# Reading a nanobody interface with YoeB

One tyrosine, on a strand of the bacterial endoribonuclease YoeB, meets all three binding loops (CDRs) of the nanobody studied here. YoeB is the target. Every structure and binding effect below is predicted by computation, and none is measured in a laboratory.

Target sequence: MKVTFTRDGWADYTSWANERATLKRINRMIEEAVRDPAVGIGKPERLSHNLSGYWSRRITDEHRLVYRVRDEELVIVQARYHY

Starting nanobody: QLQLVESGGGLVQAGGSMRLSCAASGTIDDYYVGWHRQAPGKQRELVARIFGTLTYYDDSVKGRFTISRDNTKNTVYLQMNSLKVEDTAVYYCAARDVGDTPDSSGRKIYWGQGTQVTVSS

Structure prediction before any mutation:
């Protein structure tokens, strides 16, 4: 399955460049979500019960990885708590 | 295109409670939806935001305000408790696309017209 980042998702992802441990955790979450959006670390949860298809995983207590599966793509929409 | 209509504002005594509603003209499933407020002479500031089950609160309102959505309606609520005079402002509902649609043109923000909240001492 292809991995795609939205503009916000990419900005969030790259903002972790100097936080090696967190970046490794995020990379693992993405690899696991590609295999199965519902299975893996970070307590995967659906954000919507209906057709939207959004999921989240806990990066830390504050920060979430938010992603969607559509058209054989895993789309990363958020990878940081936003103010 | 997306239209937002706020309701529920008014006059309330300090320490009181009030619930604001934001009705959207279409689905908000792909939108961050939030409440901003603008007091006289101040900049508009984000108060709370929701996306699915994920919420954000400004530090000034944590523990007092609760944002929620009705999963069967395109409506977002702001429950405001323990209101203070400093909470007096025009409250605006706002929606911003999460950036995963073909026409997510630079993350346009849709604004409601605002509802006045006045907290008297």

Numbering runs sequentially along each chain, without an antibody scheme. Residues belong to the nanobody unless marked as the target's. Each mutant is built on, and compared with, the baseline: the best design so far.

## Mutant 1

Problem: How does L54Q + K108G affect the bound state?

Solution: The modelled complex is greatly destabilised. In CDR2, L54 rests against target L47 and R64, while K108 in CDR3 has no lasting partner. Polar glutamine may suit that nonpolar packing poorly, but the mutant has no reliable placement to confirm it.

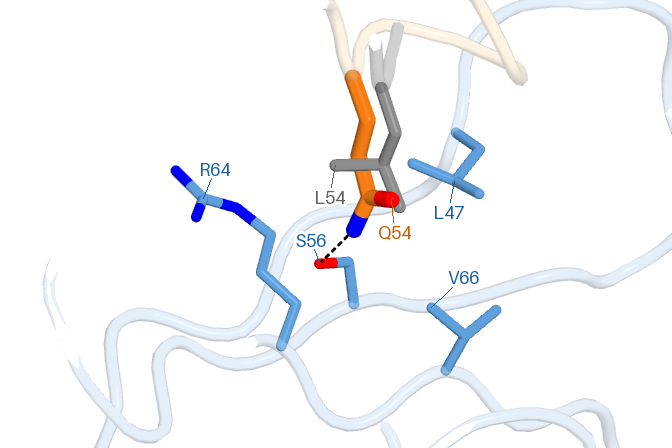
L54Q near target L47, S56, R64 and V66, with the old side chain gray, the new orange and the target's residues blue. Only one of the repeated predictions is pictured each time, with dashes for its possible hydrogen bonds; the text counts only contacts that most of the models share.

## Mutant 2

Problem: What is the binding outcome of R49M + T55I + G99L?

Solution: Predicted binding is impaired. In CDR2, R49 lies against target Y83 and hydrogen-bonds to its backbone; methionine does neither. I55 loses a faint contact with target Y81. In CDR3, L99 reaches target Y54 and R68, and D100 engages target R7, but salt bridges to target R68 and R70 disappear. The losses apparently outweigh the gains.

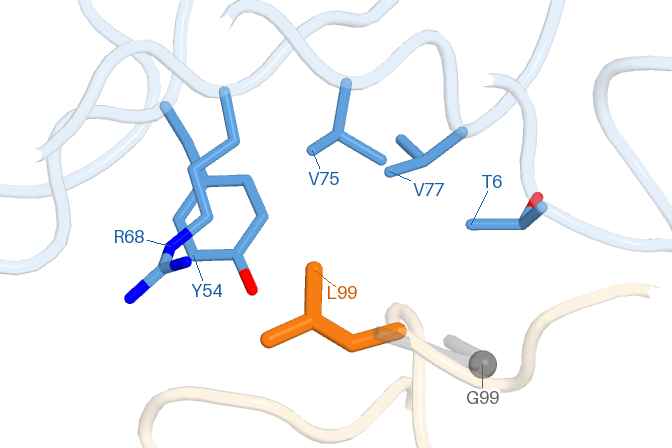
G99L near target T6, Y54 and R68.

## Mutant 3

Problem: How does D97K + K108P compare with the baseline in affinity?

Solution: Its predicted affinity falls far short. Neither original CDR3 residue holds the target steadily, and the mutant's position is uncertain, so contacts offer no explanation. Charge reversal or a rigid proline might distort the loop.

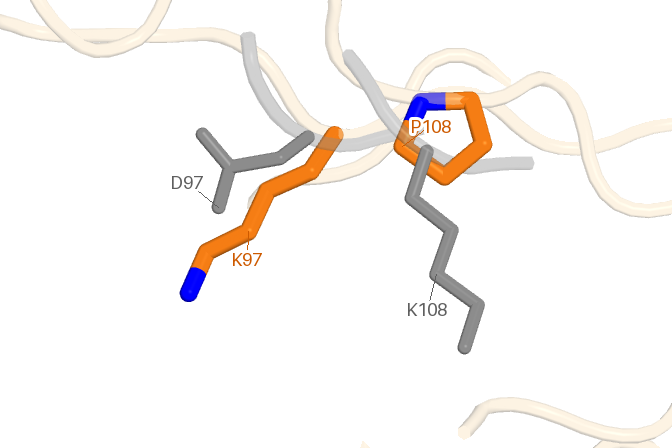
D97K + K108P, with no target residue close enough to draw.

## Mutant 4

Problem: Does R49Q + Y56W make the nanobody stickier?

Solution: No, it is predicted to be less sticky. These CDR2 positions hold the target's tail, R49 at target Y83 and Y56 at target Y81. Glutamine's shorter reach or tryptophan's bulk may spoil the fit, though no dependable arrangement emerges.

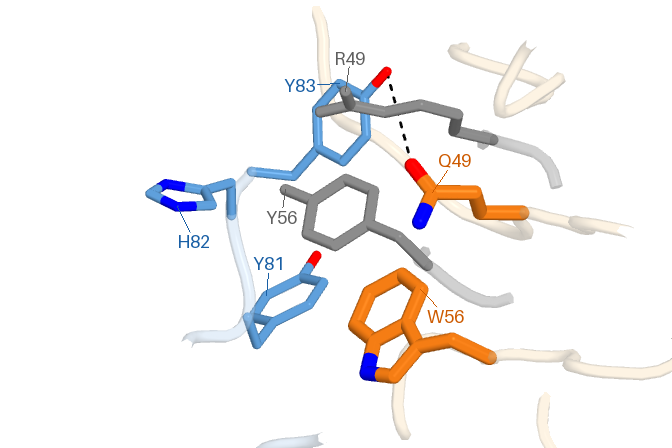
R49Q + Y56W near target Y81, H82 and Y83.

## Mutant 5

Problem: What does Y32R + D97P + V98I do to the complex?

Solution: The computed complex is destabilised. In CDR1, Y32 hydrogen-bonds to target Q78, which arginine only grazes. I98 keeps target Y54 and adds target V77, while position 97 stays unengaged. Elsewhere, D30 releases target Y54 and R107 loses its salt bridge to target D8, which may explain the decline.

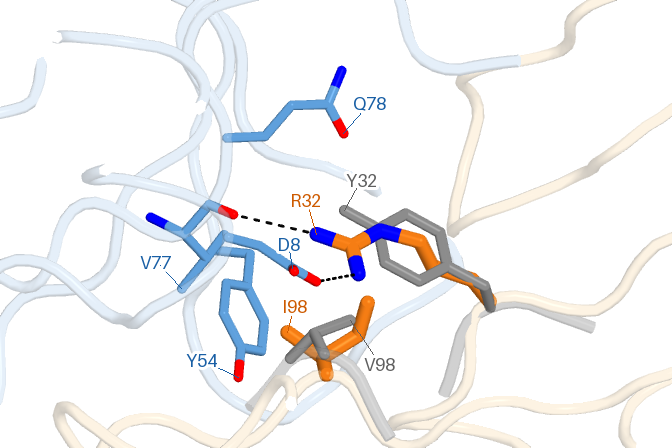
Y32R + V98I near target D8, Y54, V77 and Q78.

## Mutant 6

Problem: How does binding respond to Y32L + R49W?

Solution: Predicted binding is severely impaired, with no trustworthy pose. Leucine cannot reproduce the Y32 hydrogen bond to target Q78, and tryptophan lacks the flexible, charged arm that R49 extends to target Y83. Either loss could matter.

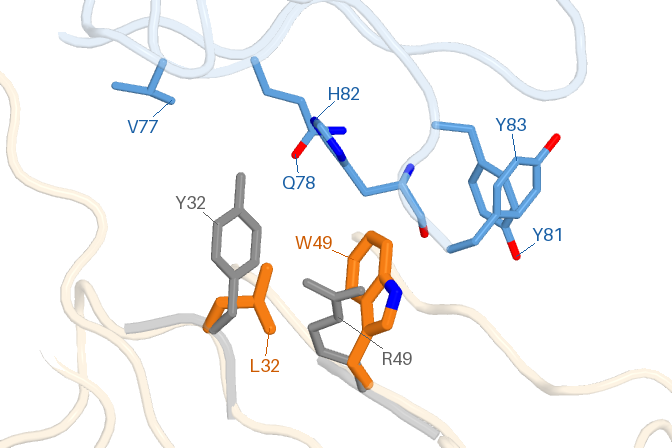
Y32L + R49W, laid onto the baseline pose, near target Q78, Y81 and Y83.

## Mutant 7

Problem: Where does Y32D + Y56F stand against the baseline?

Solution: Its expected affinity is far lower, and its placement is unresolved. Aspartate may be too short to reach target Q78, or be repelled by target D8. Phenylalanine retains the ring that meets target Y81 but lacks the hydroxyl, whose separate value is unknown.

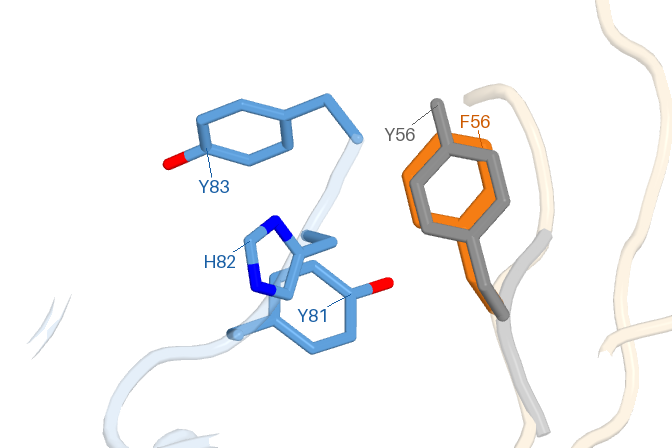
Y56F, laid onto the baseline pose, near target Y81, H82 and Y83.

## Mutant 8

Problem: Is the nanobody stickier with Y32K + G52W?

Solution: Yes, it is predicted to be stickier. K32 keeps the hydrogen bond to target Q78 and adds a salt bridge to target D8. In CDR2, G52 only brushes target L47, whereas tryptophan's broad ring covers target L47, S48 and N50. Both plausibly help. Meanwhile, D100 trades its salt bridges with target R68 and R70 for a backbone hydrogen bond to target R7. This mutant becomes the baseline.

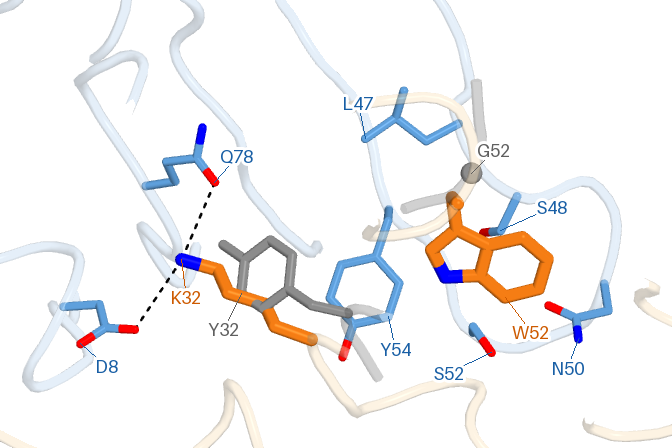
Y32K + G52W near target D8, L47, S48, N50 and Q78.

## Mutant 9

Problem: What is the impact of T53F + Y56R on the bound state?

Solution: It is predicted to be destabilised. In CDR2, F53 turns a light touch on target L47 into packing. R56 keeps target Y81 but exchanges target H82 for Y83. W52 also leaves target N50, and Y57 loses a backbone hydrogen bond to target Y81. The aromatic tail may prefer a ring at 56.

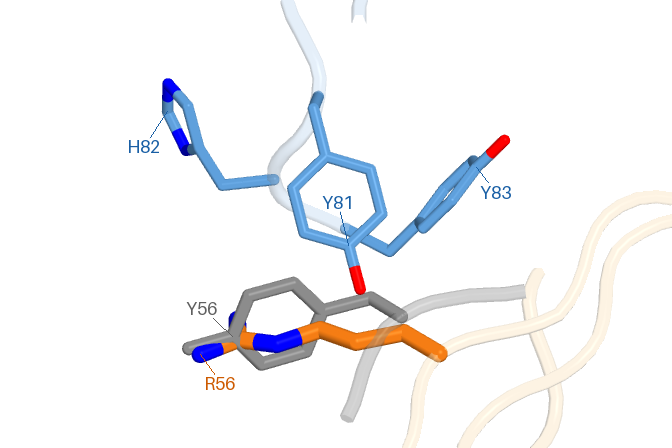
Y56R near target Y81, H82 and Y83.

## Mutant 10

Problem: How would you characterise binding after W52L + Y56V + R96K?

Solution: Modelled binding is impaired. L52 swaps target N50 for Y54, and V56 swaps target H82 for Y83. In CDR3, K96 preserves arginine's salt bridge to target D8 but not its packing against target Y83. The Y57 bond to target Y81 goes again. Smaller side chains may fill the interface less well.

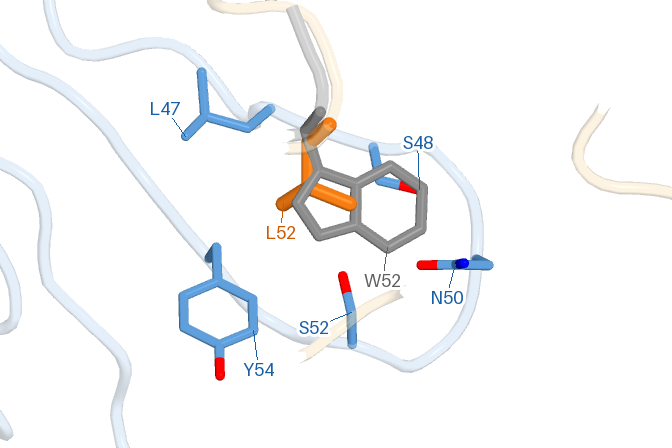
W52L near target L47, S48, N50 and Y54.

## Mutant 11

Problem: How does the affinity of R96E + D100Q compare with the baseline's?

Solution: It is predicted to outperform the baseline. The contacts do not explain why: E96 replaces a salt bridge to target D8 with a like-charge approach and gives up target Y83, while K32 loses target Q78. Q100 simply keeps the backbone bond to target R7. Both substitutions carry forward.

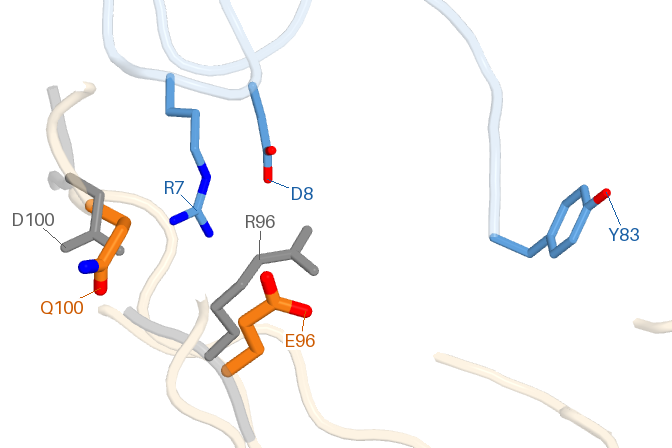
R96E + D100Q near target R7, D8 and Y83.

## Mutant 12

Problem: Does D97N + S105P add stickiness?

Solution: No, predicted stickiness is about equal. Position 97 has no steady partner either way, and P105 merely skims target R7, consistent with peripheral CDR3 positions. The baseline stays.

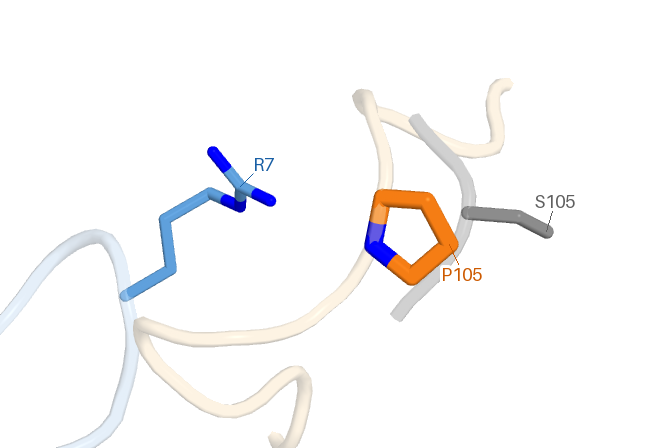
S105P near target R7.

## Mutant 13

Problem: How does the complex fare with Q100W + P102Y?

Solution: The modelled complex is strongly destabilised. W100 keeps the backbone bond and adds packing on target R7. In the same loop, P102 contacts target T6 and R7, but tyrosine retains only the latter. The nanobody shifts, breaking salt bridges from D30 to target R68 and K32 to target D8. Two large rings may crowd this edge.

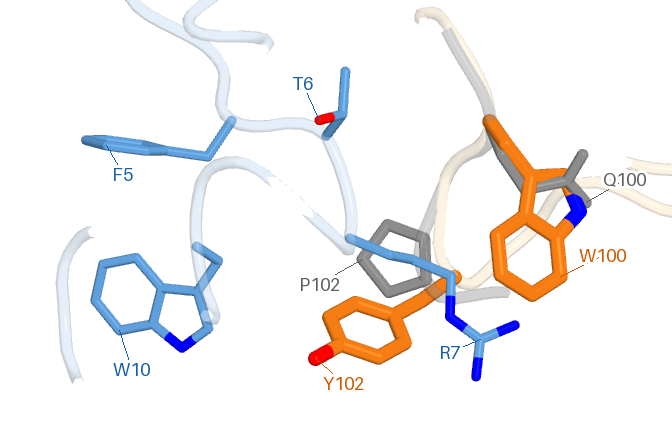
Q100W + P102Y near target F5, T6, R7 and W10.

## Mutant 14

Problem: What happens to binding with D97N + G99L + D103Y?

Solution: Predicted binding improves. G99 scarcely reaches target T6, whereas leucine lies against target R68. L54 regains target R64, although D30 loses its salt bridge to target R68. Positions 97 and 103 remain unengaged. The added packing may help, but G99L also appears in the unsuccessful mutant 2 and is never tested alone. All three substitutions join the baseline.

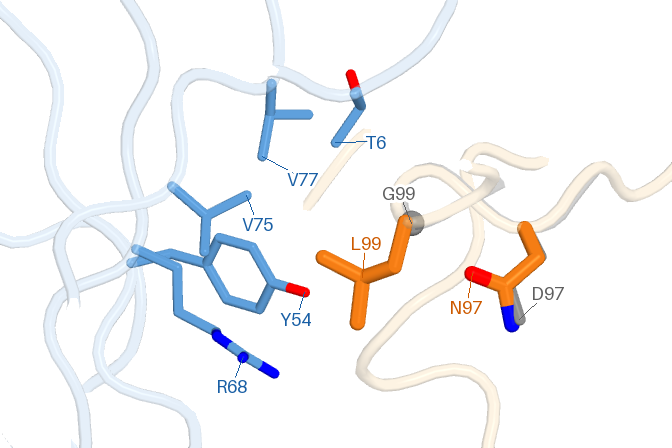
D97N + G99L near target T6, Y54 and R68.

## Mutant 15

Problem: How does T53D + Y57W + V98P measure up to the baseline?

Solution: Computed affinity falls far short, and no convincing pose forms. T53 only grazes target E45 and L47, as Y57 does target Y81, while V98 sits against target Y54 and V77. Proline could bend CDR3 away, or aspartate could repel target E45.

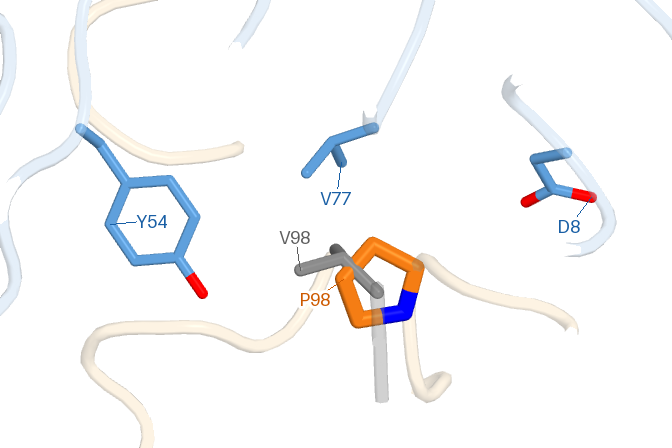
V98P, laid onto the baseline pose, near target D8, Y54 and V77.

## Mutant 16

Problem: Does D30K + V98Q give a stickier binder?

Solution: No, it is expected to be much less sticky. D30 hydrogen-bonds to target Y54, and V98 supplies nonpolar contact with the same tyrosine. Reversing one's charge and making the other polar probably disrupts this cluster, though the mutant cannot be placed reliably.

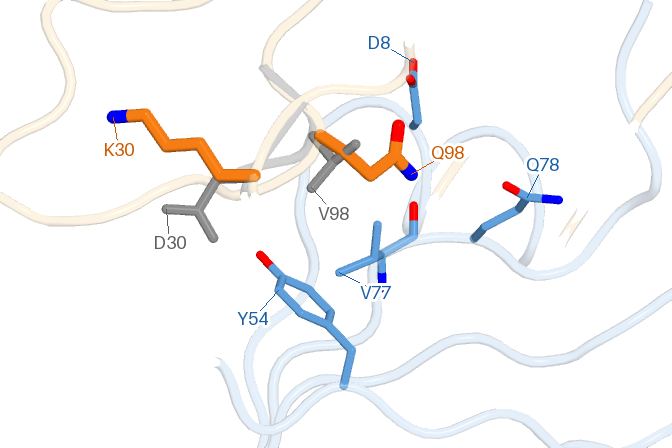
D30K + V98Q, laid onto the baseline pose, near target D8, Y54, V77 and Q78.

## Mutant 17

Problem: What effect does W52G + Q100D + Y103D have on the bound state?

Solution: The predicted complex is greatly destabilised. Glycine gives up tryptophan's packing on target L47, S48 and Y54, and position 103 still has no stable partner. New polar contacts, including a D100 salt bridge to target R7, apparently cannot compensate.

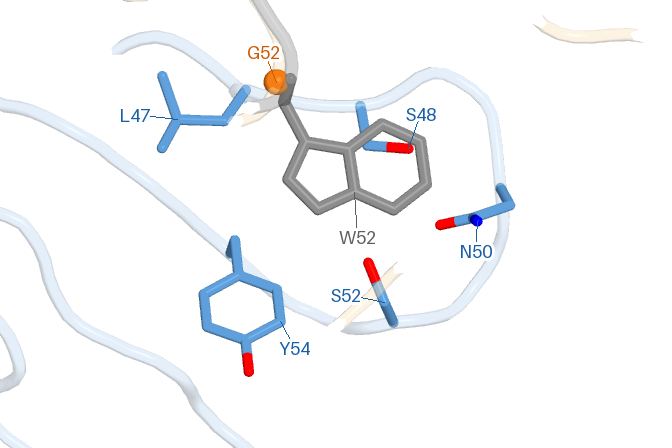
W52G near target L47, S48, N50 and Y54.

## Mutant 18

Problem: What binding outcome follows from P102L + Y103E?

Solution: Predicted binding is essentially unchanged. Proline's contacts with target F5, T6 and R7 give way to leucine's with target R7 and W10, perhaps an even trade. Position 103 stays unengaged, and the baseline is retained.

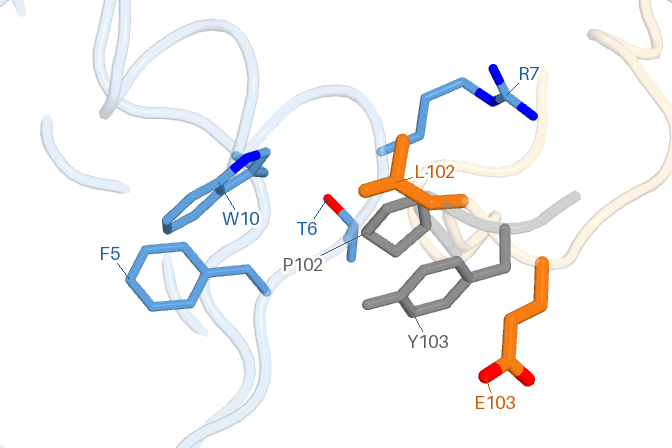
P102L + Y103E near target F5, T6, R7 and W10.

## Mutant 19

Problem: How does W52G + Q100D compare with the baseline?

Solution: Its predicted affinity is far lower, so the decline in mutant 17 does not require Y103D. G52 loses the packing on target L47, S48 and Y54, while D100 keeps the backbone bond to target R7. D29 also releases target N50. The missing tryptophan is the likelier cause, but the two substitutions are not separated.

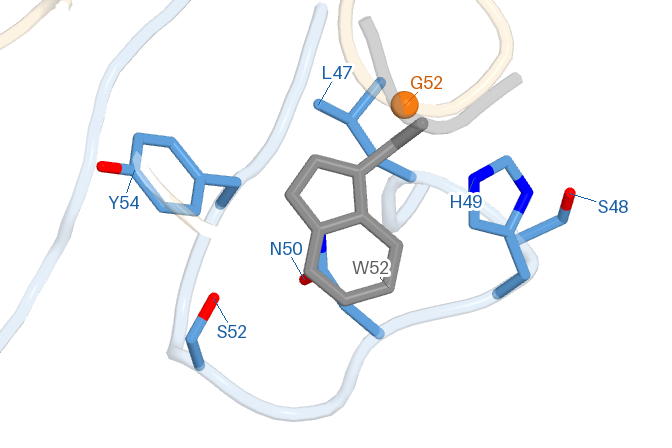
W52G near target L47, S48, H49, N50 and Y54.

## What YoeB wants from a binder

The best design is mutant 14, carrying Y32K + G52W + R96E + D97N + G99L + D100Q + D103Y. Its interface is confidently modelled, and it is predicted to bind far better than the start.

Final nanobody: QLQLVESGGGLVQAGGSMRLSCAASGTIDDYKVGWHRQAPGKQRELVARIFWTLTYYDDSVKGRFTISRDNTKNTVYLQMNSLKVEDTAVYYCAAENVLQTPYSSGRKIYWGQGTQVTVSS

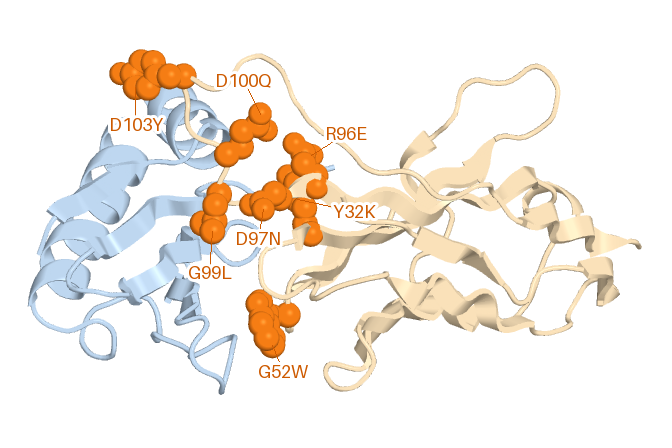
The final complex, with the target pale blue, the nanobody pale orange and side chains that differ from the start as orange spheres.

The predictions favor aromatic and aliphatic cover over target L47 and Y54, supplied by F51, W52, L54 and V98, with L99 against target R68. They also favor tyrosine at 56 along the target's Y81–Y83 tail.

Polar contacts complete the site: D29 and D30 hydrogen-bond to target N50 and Y54, lysine at 32 pairs with target D8, and the backbone at 100 meets target R7. Position 102 accepts proline or leucine, and 103 and 105 appear tolerant. E96 is retained without any evident contact benefit.

Because every substitution is tested in company, the warnings apply to combinations. The predictions disfavor those that shrink W52, replace R49 or Y56, make L54 or V98 polar, put proline at 97, 98 or 108, or place large rings at both 100 and 102.